Minibinder variants against a Balneolaceae ribonuclease P protein

A helix-borne phenylalanine, set beside a second phenylalanine and ringed by arginines and lysines, marked the site examined on the protein component of ribonuclease P from Balneolaceae. Nothing here was measured: the structures were predicted, and every statement about binding was inferred from them.

Target sequence: MTKDRSNQSSASNGDFSLPRGKILRGRKNFQRLFEGDVRILRKKHVGLRYHLTDDPSSGCLLGFIVKKSLGDAHKRNHMKRLLREAYRLHQHILTDPLQRIQRTLHGAFMAHTVDASFAEVEHDVTSLLAQVRDQLPTTSPDHS

Starting binder, 66 residues: PNFKNISPEAERVAEELYDLVVKNDGINSAQFKREATKDLSPKDSELAVARFIDMLADYYGVPDDQ

In the starting model, the binder's third helix laid I53, L56, A57 and Y60 against target F30, with L56 and Y60 also reaching target F34. Binder D25, D54 and D58 formed salt bridges with target R42, R27 and K68, respectively. Each candidate was made from, and compared with, the working design, meaning the best binder up to that point. All mutations were in the binder.

The first candidate combined V49->Y and Y60->M in helix 3. V49 had only grazed target E35, whereas Y60 had rested against target F30, F34, I65 and K67. Computed binding was essentially unchanged, and the starting binder remained the working design. Y49 met target Q31, and M60 kept the tyrosine's partners and added target M110, while binder V62 lost target I65. A long hydrophobic side chain may substitute for the ring, although the two mutations could have offset each other.

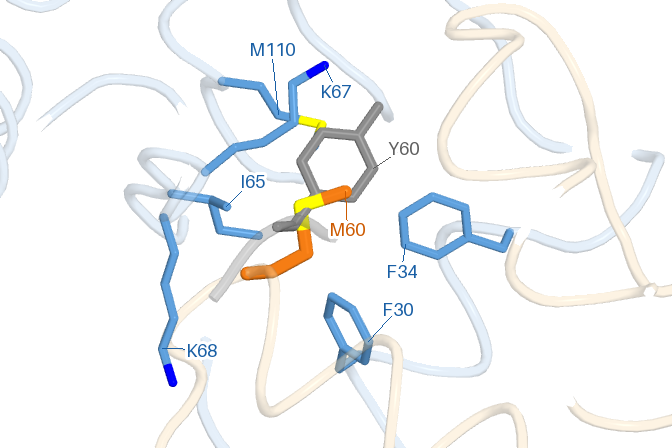
Y60->M among target F30, F34, I65, K67 and M110, with the old side chain gray, the new one orange and target residues blue. Only one of the repeated predictions is pictured each time, with dashes for its possible hydrogen bonds; the discussion ignores those that don't recur across predictions.

A57->M changed a helix 3 alanine that lay against target R27 and F30. Computed binding went up sharply, and this candidate became the working design. The methionine touched the same residues, and binder I53 gained a contact with target R27. The longer side chain probably filled space that alanine had left open between the aromatic ring and the arginine's aliphatic stem.

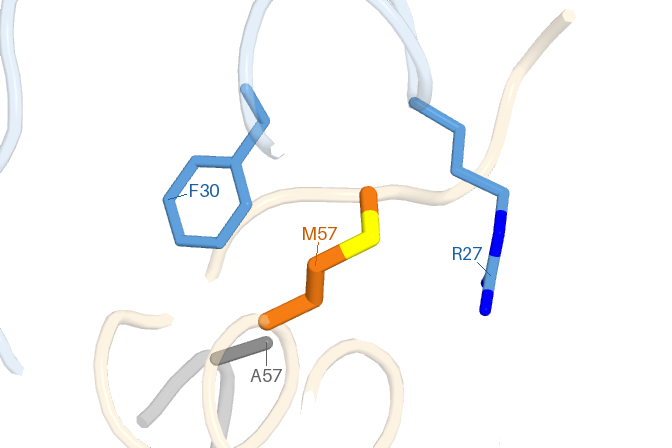
A57->M beside target R27 and F30.

The neighboring leucine, in contact with target F30 and F34, was mutated in L56->F. This candidate was predicted to bind far more weakly. F56 still met both rings, but binder P1 lost target R27, V21 lost target F34, and S29 lost its hydrogen bond to the target F34 backbone. The added bulk seems to have displaced other parts of the binder.

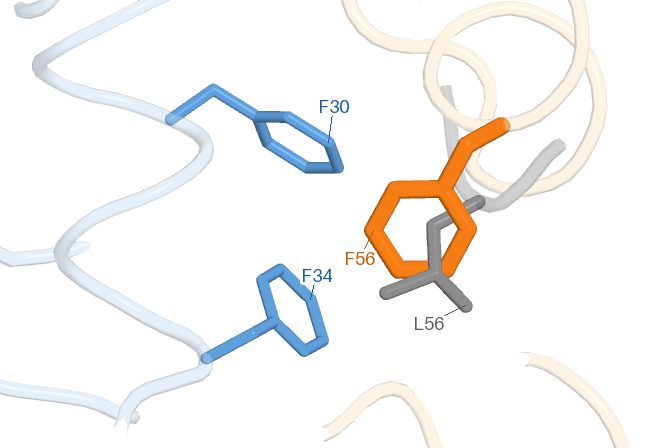
L56->F with target F30 and F34.

D58->K reversed the charge of a helix 3 residue that had formed a salt bridge with target K68. By the model, binding became less likely. The new lysine made only marginal contact with target K68, consistent with an attractive ion pair giving way to like charges.

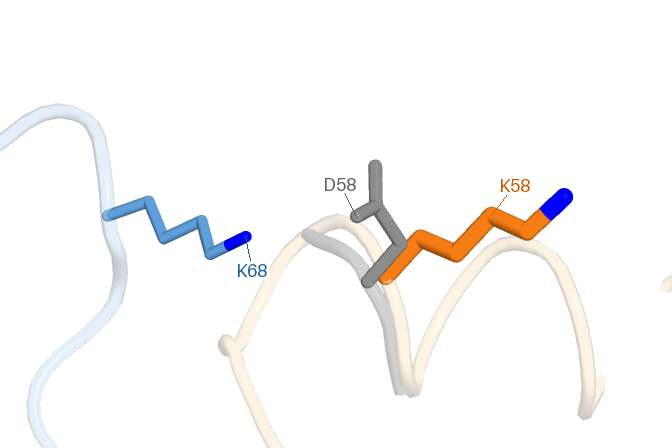
D58->K next to target K68.

Y60->V replaced the tyrosine that, in the working design, touched target F30, F34, I65, K67 and M110. Computed binding fell steeply, and the binder could not be placed on the target with confidence. Valine is short and branched near the backbone, so it presumably could not span the patch that tyrosine and methionine had both reached.

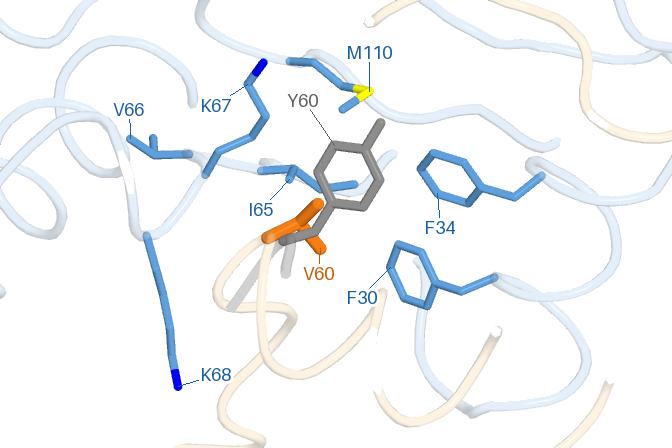
Y60->V with nearby target residues, including F30, F34, I65, K67 and M110.

L56->M was paired with D65->I in the C-terminal loop. L56 had lain against target F30 and F34, and D65 had just brushed target R25. The pair was predicted to bind more weakly. M56 retained only target F34, I65 made a backbone hydrogen bond with target R27, and binder I53 lost its contact with that arginine. Poorer coverage of target F30 was a plausible cause, but neither mutation was tested alone.

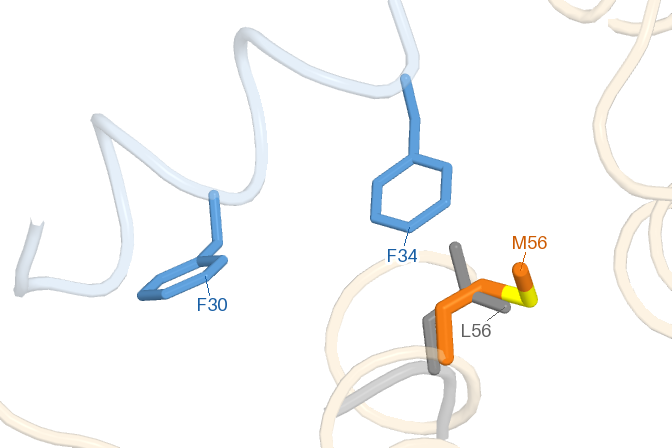
L56->M alongside target F30 and F34.

Y59->Q altered a helix 3 tyrosine that lay along target K67, hydrogen-bonded to it, and shared a backbone hydrogen bond with target K68. Computed binding went down. Glutamine preserved only the backbone bond, and a new hydrogen bond from the backbone of binder V22 to target K67 apparently did not make up for the missing tyrosine contacts.

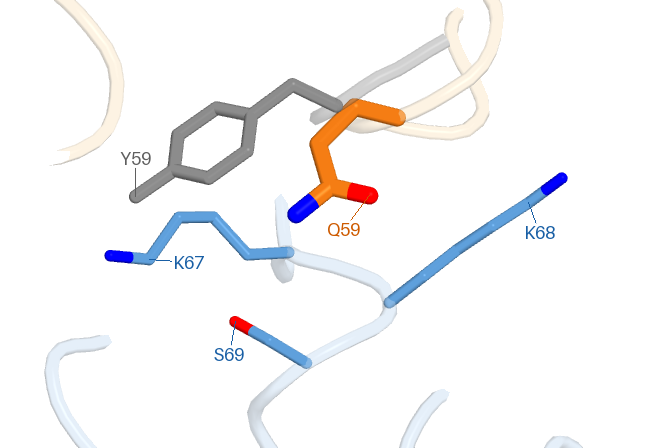
Y59->Q near target K67, K68 and S69.

Another candidate carried L56->R and V62->E. The leucine had contacted target F30 and F34, and the valine, in the loop after helix 3, target F30 and I65. The model rated it much less likely to bind and gave no reliable arrangement of the complex. Burying charge against this nonpolar surface was probably costly, though the share of each mutation was unknown.

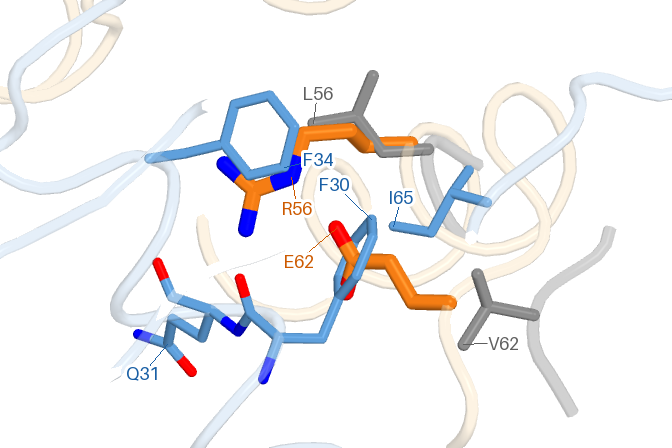
L56->R and V62->E, laid onto the earlier design's pose, with target F30, Q31, F34 and I65.

In helix 2, K33->N shortened a lysine that had made only glancing contact with target E35. Predicted binding weakened. The asparagine found no consistent partner, binder P1 lost target R27, and binder S29 lost its hydrogen bond to target F34. The lysine's reach or charge may have helped seat this helix, but so faint a contact explained little.

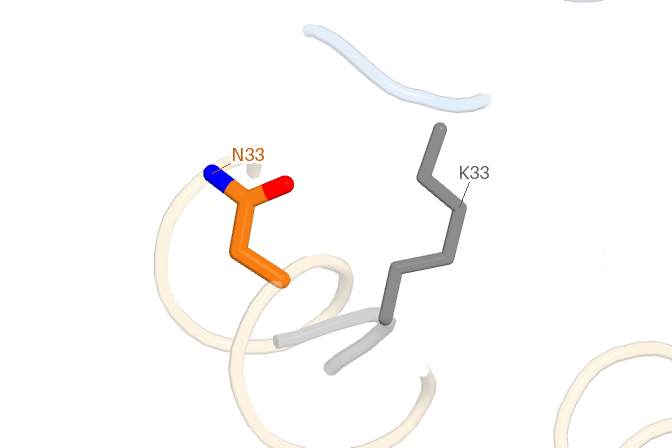
K33->N, with the old binder laid onto the new pose and no target residue close enough to be drawn.

Y59->W put a larger ring in place of the tyrosine that engaged target K67 and the backbone of target K68. The candidate was predicted to bind more weakly. As with glutamine, only the backbone hydrogen bond survived. Aromatic character alone seemed insufficient, suggesting that tyrosine's shape and hydroxyl group suited target K67.

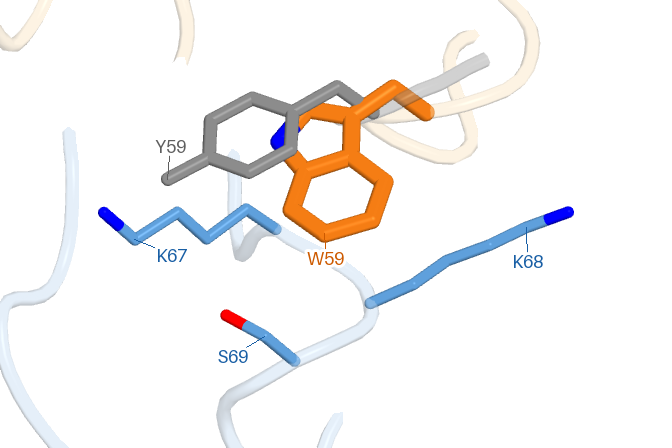
Y59->W beside target K67, K68 and S69.

N28->D and L56->P were introduced together. N28, in the loop before helix 2, had touched target G36 and hydrogen-bonded to its backbone, while L56 had covered target F30 and F34. Computed binding dropped greatly, leaving no dependable model of the complex. Proline lacks the amide hydrogen a helix needs and may have distorted helix 3, although the aspartate could also have contributed.

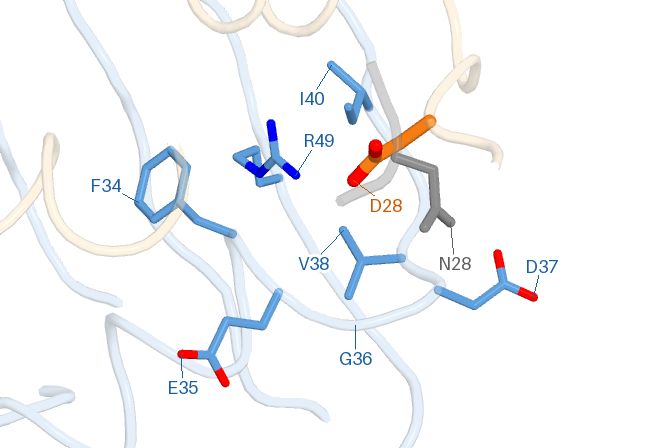
N28->D with target residues around G36, including F34, E35, D37 and R49.

Y59->D and Y60->R exchanged the adjacent tyrosines, the first of which had engaged target K67 and K68, and the second target F30, F34, I65, K67 and M110. By the model, this candidate was far less likely to bind. Its position on the target was uncertain. Loss of both rings, with a positive charge introduced near target K67, offered a likely explanation.

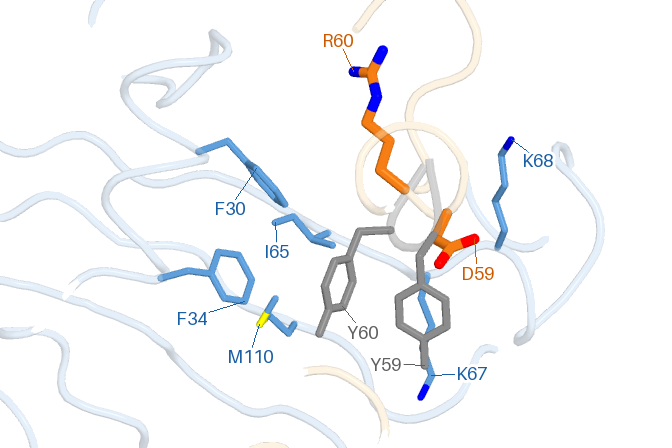
Y59->D and Y60->R, laid onto the earlier design's pose, with target F30, F34, I65, K67, K68 and M110.

I27->V accompanied Y59->S. The loop residue I27 had skimmed target I40 and R49, and Y59 had held target K67 and the backbone of K68. Computed binding declined. The backbones of binder V27 and D25 gained hydrogen bonds to target R49, while S59 kept only the backbone bond to target K68. The result matched the other replacements of Y59, though the valine's effect could not be separated.

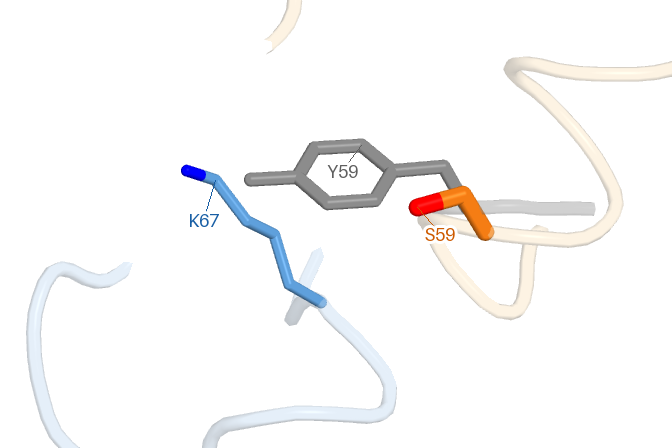
Y59->S next to target K67.

D25->Q and S29->R changed two polar contacts: the backbone of loop residue D25 had hydrogen-bonded to target R42, and S29 in helix 2 to the backbone of target F34. Much weaker binding was predicted, and no trustworthy placement emerged. Together the mutations made the binder more positive near target R42 and R49, and arginine may also have been too large for the serine's space.

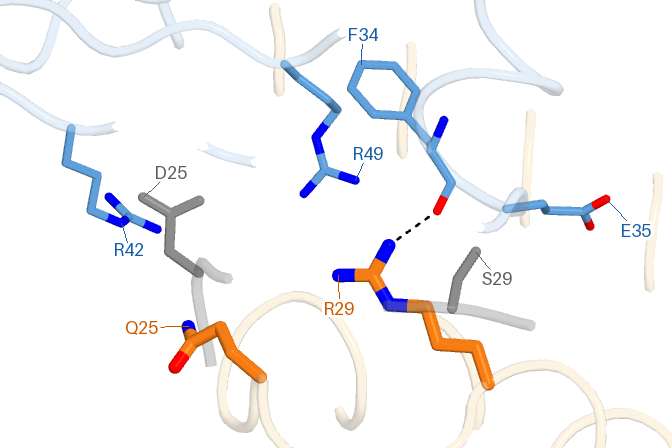
D25->Q and S29->R with target F34, E35, R42 and R49.

K33->I and D54->S were made in a working design that still carried only A57->M. K33 had lightly touched target E35, and D54 in helix 3 had formed a salt bridge with target R27. The candidate was predicted to bind far more tightly, and both mutations were carried forward. I33 settled against target E35, S54 hydrogen-bonded to target R27, and binder N28 gained contact with target I40. Closer packing of helix 2 may have helped while serine preserved a polar link, but neither mutation could be credited alone.

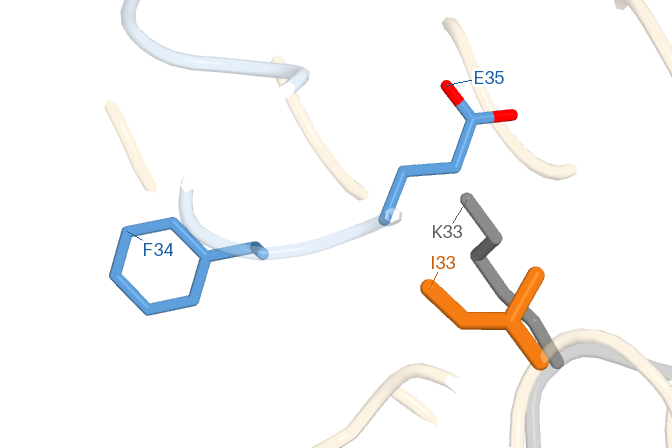
K33->I beside target F34 and E35.

A30->I enlarged a helix 2 alanine that sat against target G36. Computed binding went down. The isoleucine reached target D37 as well as G36, but binder N28 lost target I40. A bulky nonpolar group was probably a poor match for this close approach to an acidic stretch of the target.

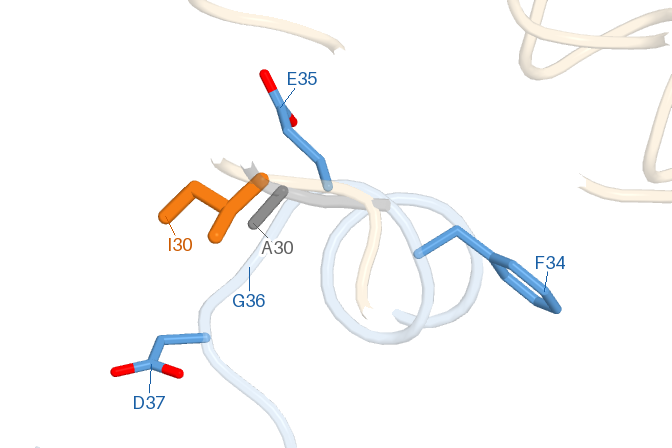
A30->I with target F34, E35, G36 and D37.

S29->N and S54->G replaced two serines, hydrogen-bonded respectively to the target F34 backbone and to target R27. The model judged this candidate less likely to bind. N29 kept its hydrogen bond, but G54 scarcely reached target R27, and binder N28 lost target I40. The missing hydroxyl and glycine's low helix propensity were plausible causes, without excluding an effect of the asparagine.

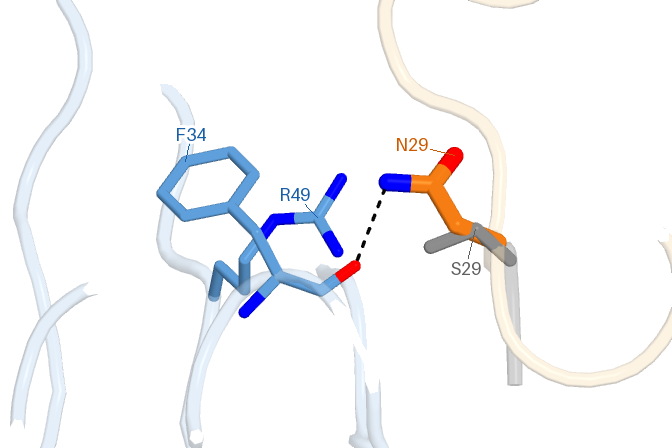
S29->N near target F34 and R49.

I27->D and Q66->W altered two separate loops. The I27 backbone had hydrogen-bonded to target R49, and the terminal Q66 had leaned on target R25. Computed binding went up, making this the working design. D27 formed a salt bridge with target R42, and W66 spread over target L24, R25, F30 and I65, with a backbone hydrogen bond to target G26. The backbones of binder D25 and G26 gained hydrogen bonds to target R42 and R49, respectively, and binder S29 pressed against target F34. Binder N28 lost target I40, Y60 lost target M110, and D58 lost a backbone bond to target K68. Charge pairing, wider hydrophobic coverage or both could have accounted for the gain.

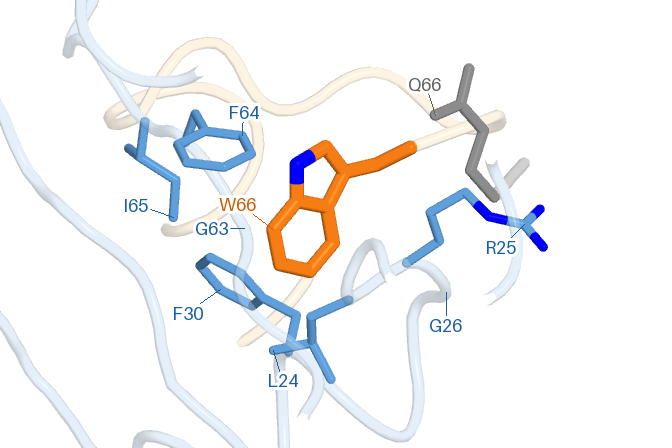
Q66->W, with the old binder laid onto the new pose, among target residues including L24, R25, G26, F30 and I65.

L56->I substituted an isomer for the leucine lying against target F30 and F34. Predicted binding held about level, and the working design kept its leucine. I56 touched both rings, binder A30 gained target E35, and binder I53 lost target F30. The position appeared to tolerate different branching at the same size and hydrophobicity.

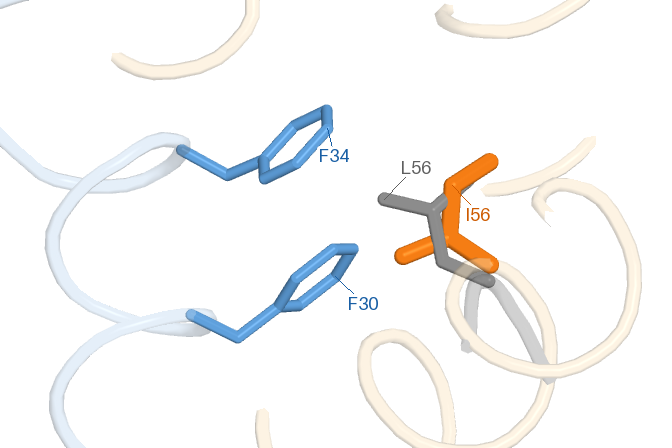
L56->I with target F30 and F34.

The best design overall carried I27->D, K33->I, D54->S, A57->M and Q66->W. It was predicted to bind far more tightly than the starting binder, and its interface was modelled with confidence.

Final sequence: PNFKNISPEAERVAEELYDLVVKNDGDNSAQFIREATKDLSPKDSELAVARFISMLMDYYGVPDDW

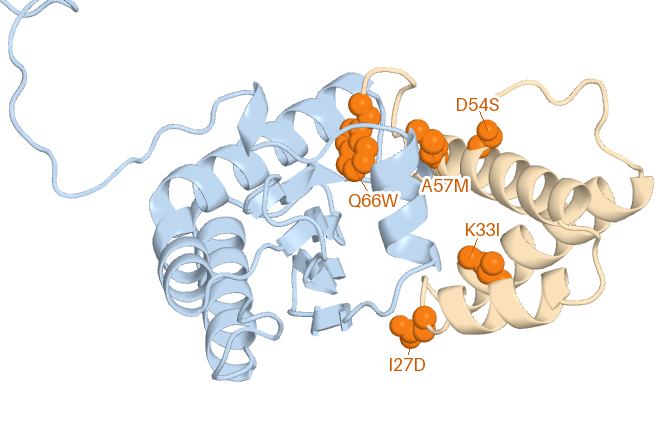
The whole final complex, with the target pale blue, the binder pale orange and the side chains that differ from the start as orange spheres.

Taken together, the predictions favored close hydrophobic coverage of target F30, F34 and I65. On the binder, that meant leucine or isoleucine at 56, methionine rather than alanine at 57, and tyrosine or possibly methionine at 60, supported by I53 and V62. Tryptophan at 66 extended this surface and isoleucine at 33 met target E35, although each was assessed only alongside another mutation.

Around that center, the predictions favored acidic or hydrogen-bonding partners for the target's basic residues: binder D58 for target K68, Y59 for target K67, D25 and D27 for target R42, and S54 for target R27. Small residues at binder positions 29 and 30 appeared to suit the close approach to the target backbone. The predictions disfavored phenylalanine at 56, valine at 60, lysine at 58, asparagine at 33 and every tested replacement of Y59, as well as combinations that put charge or proline into the hydrophobic center.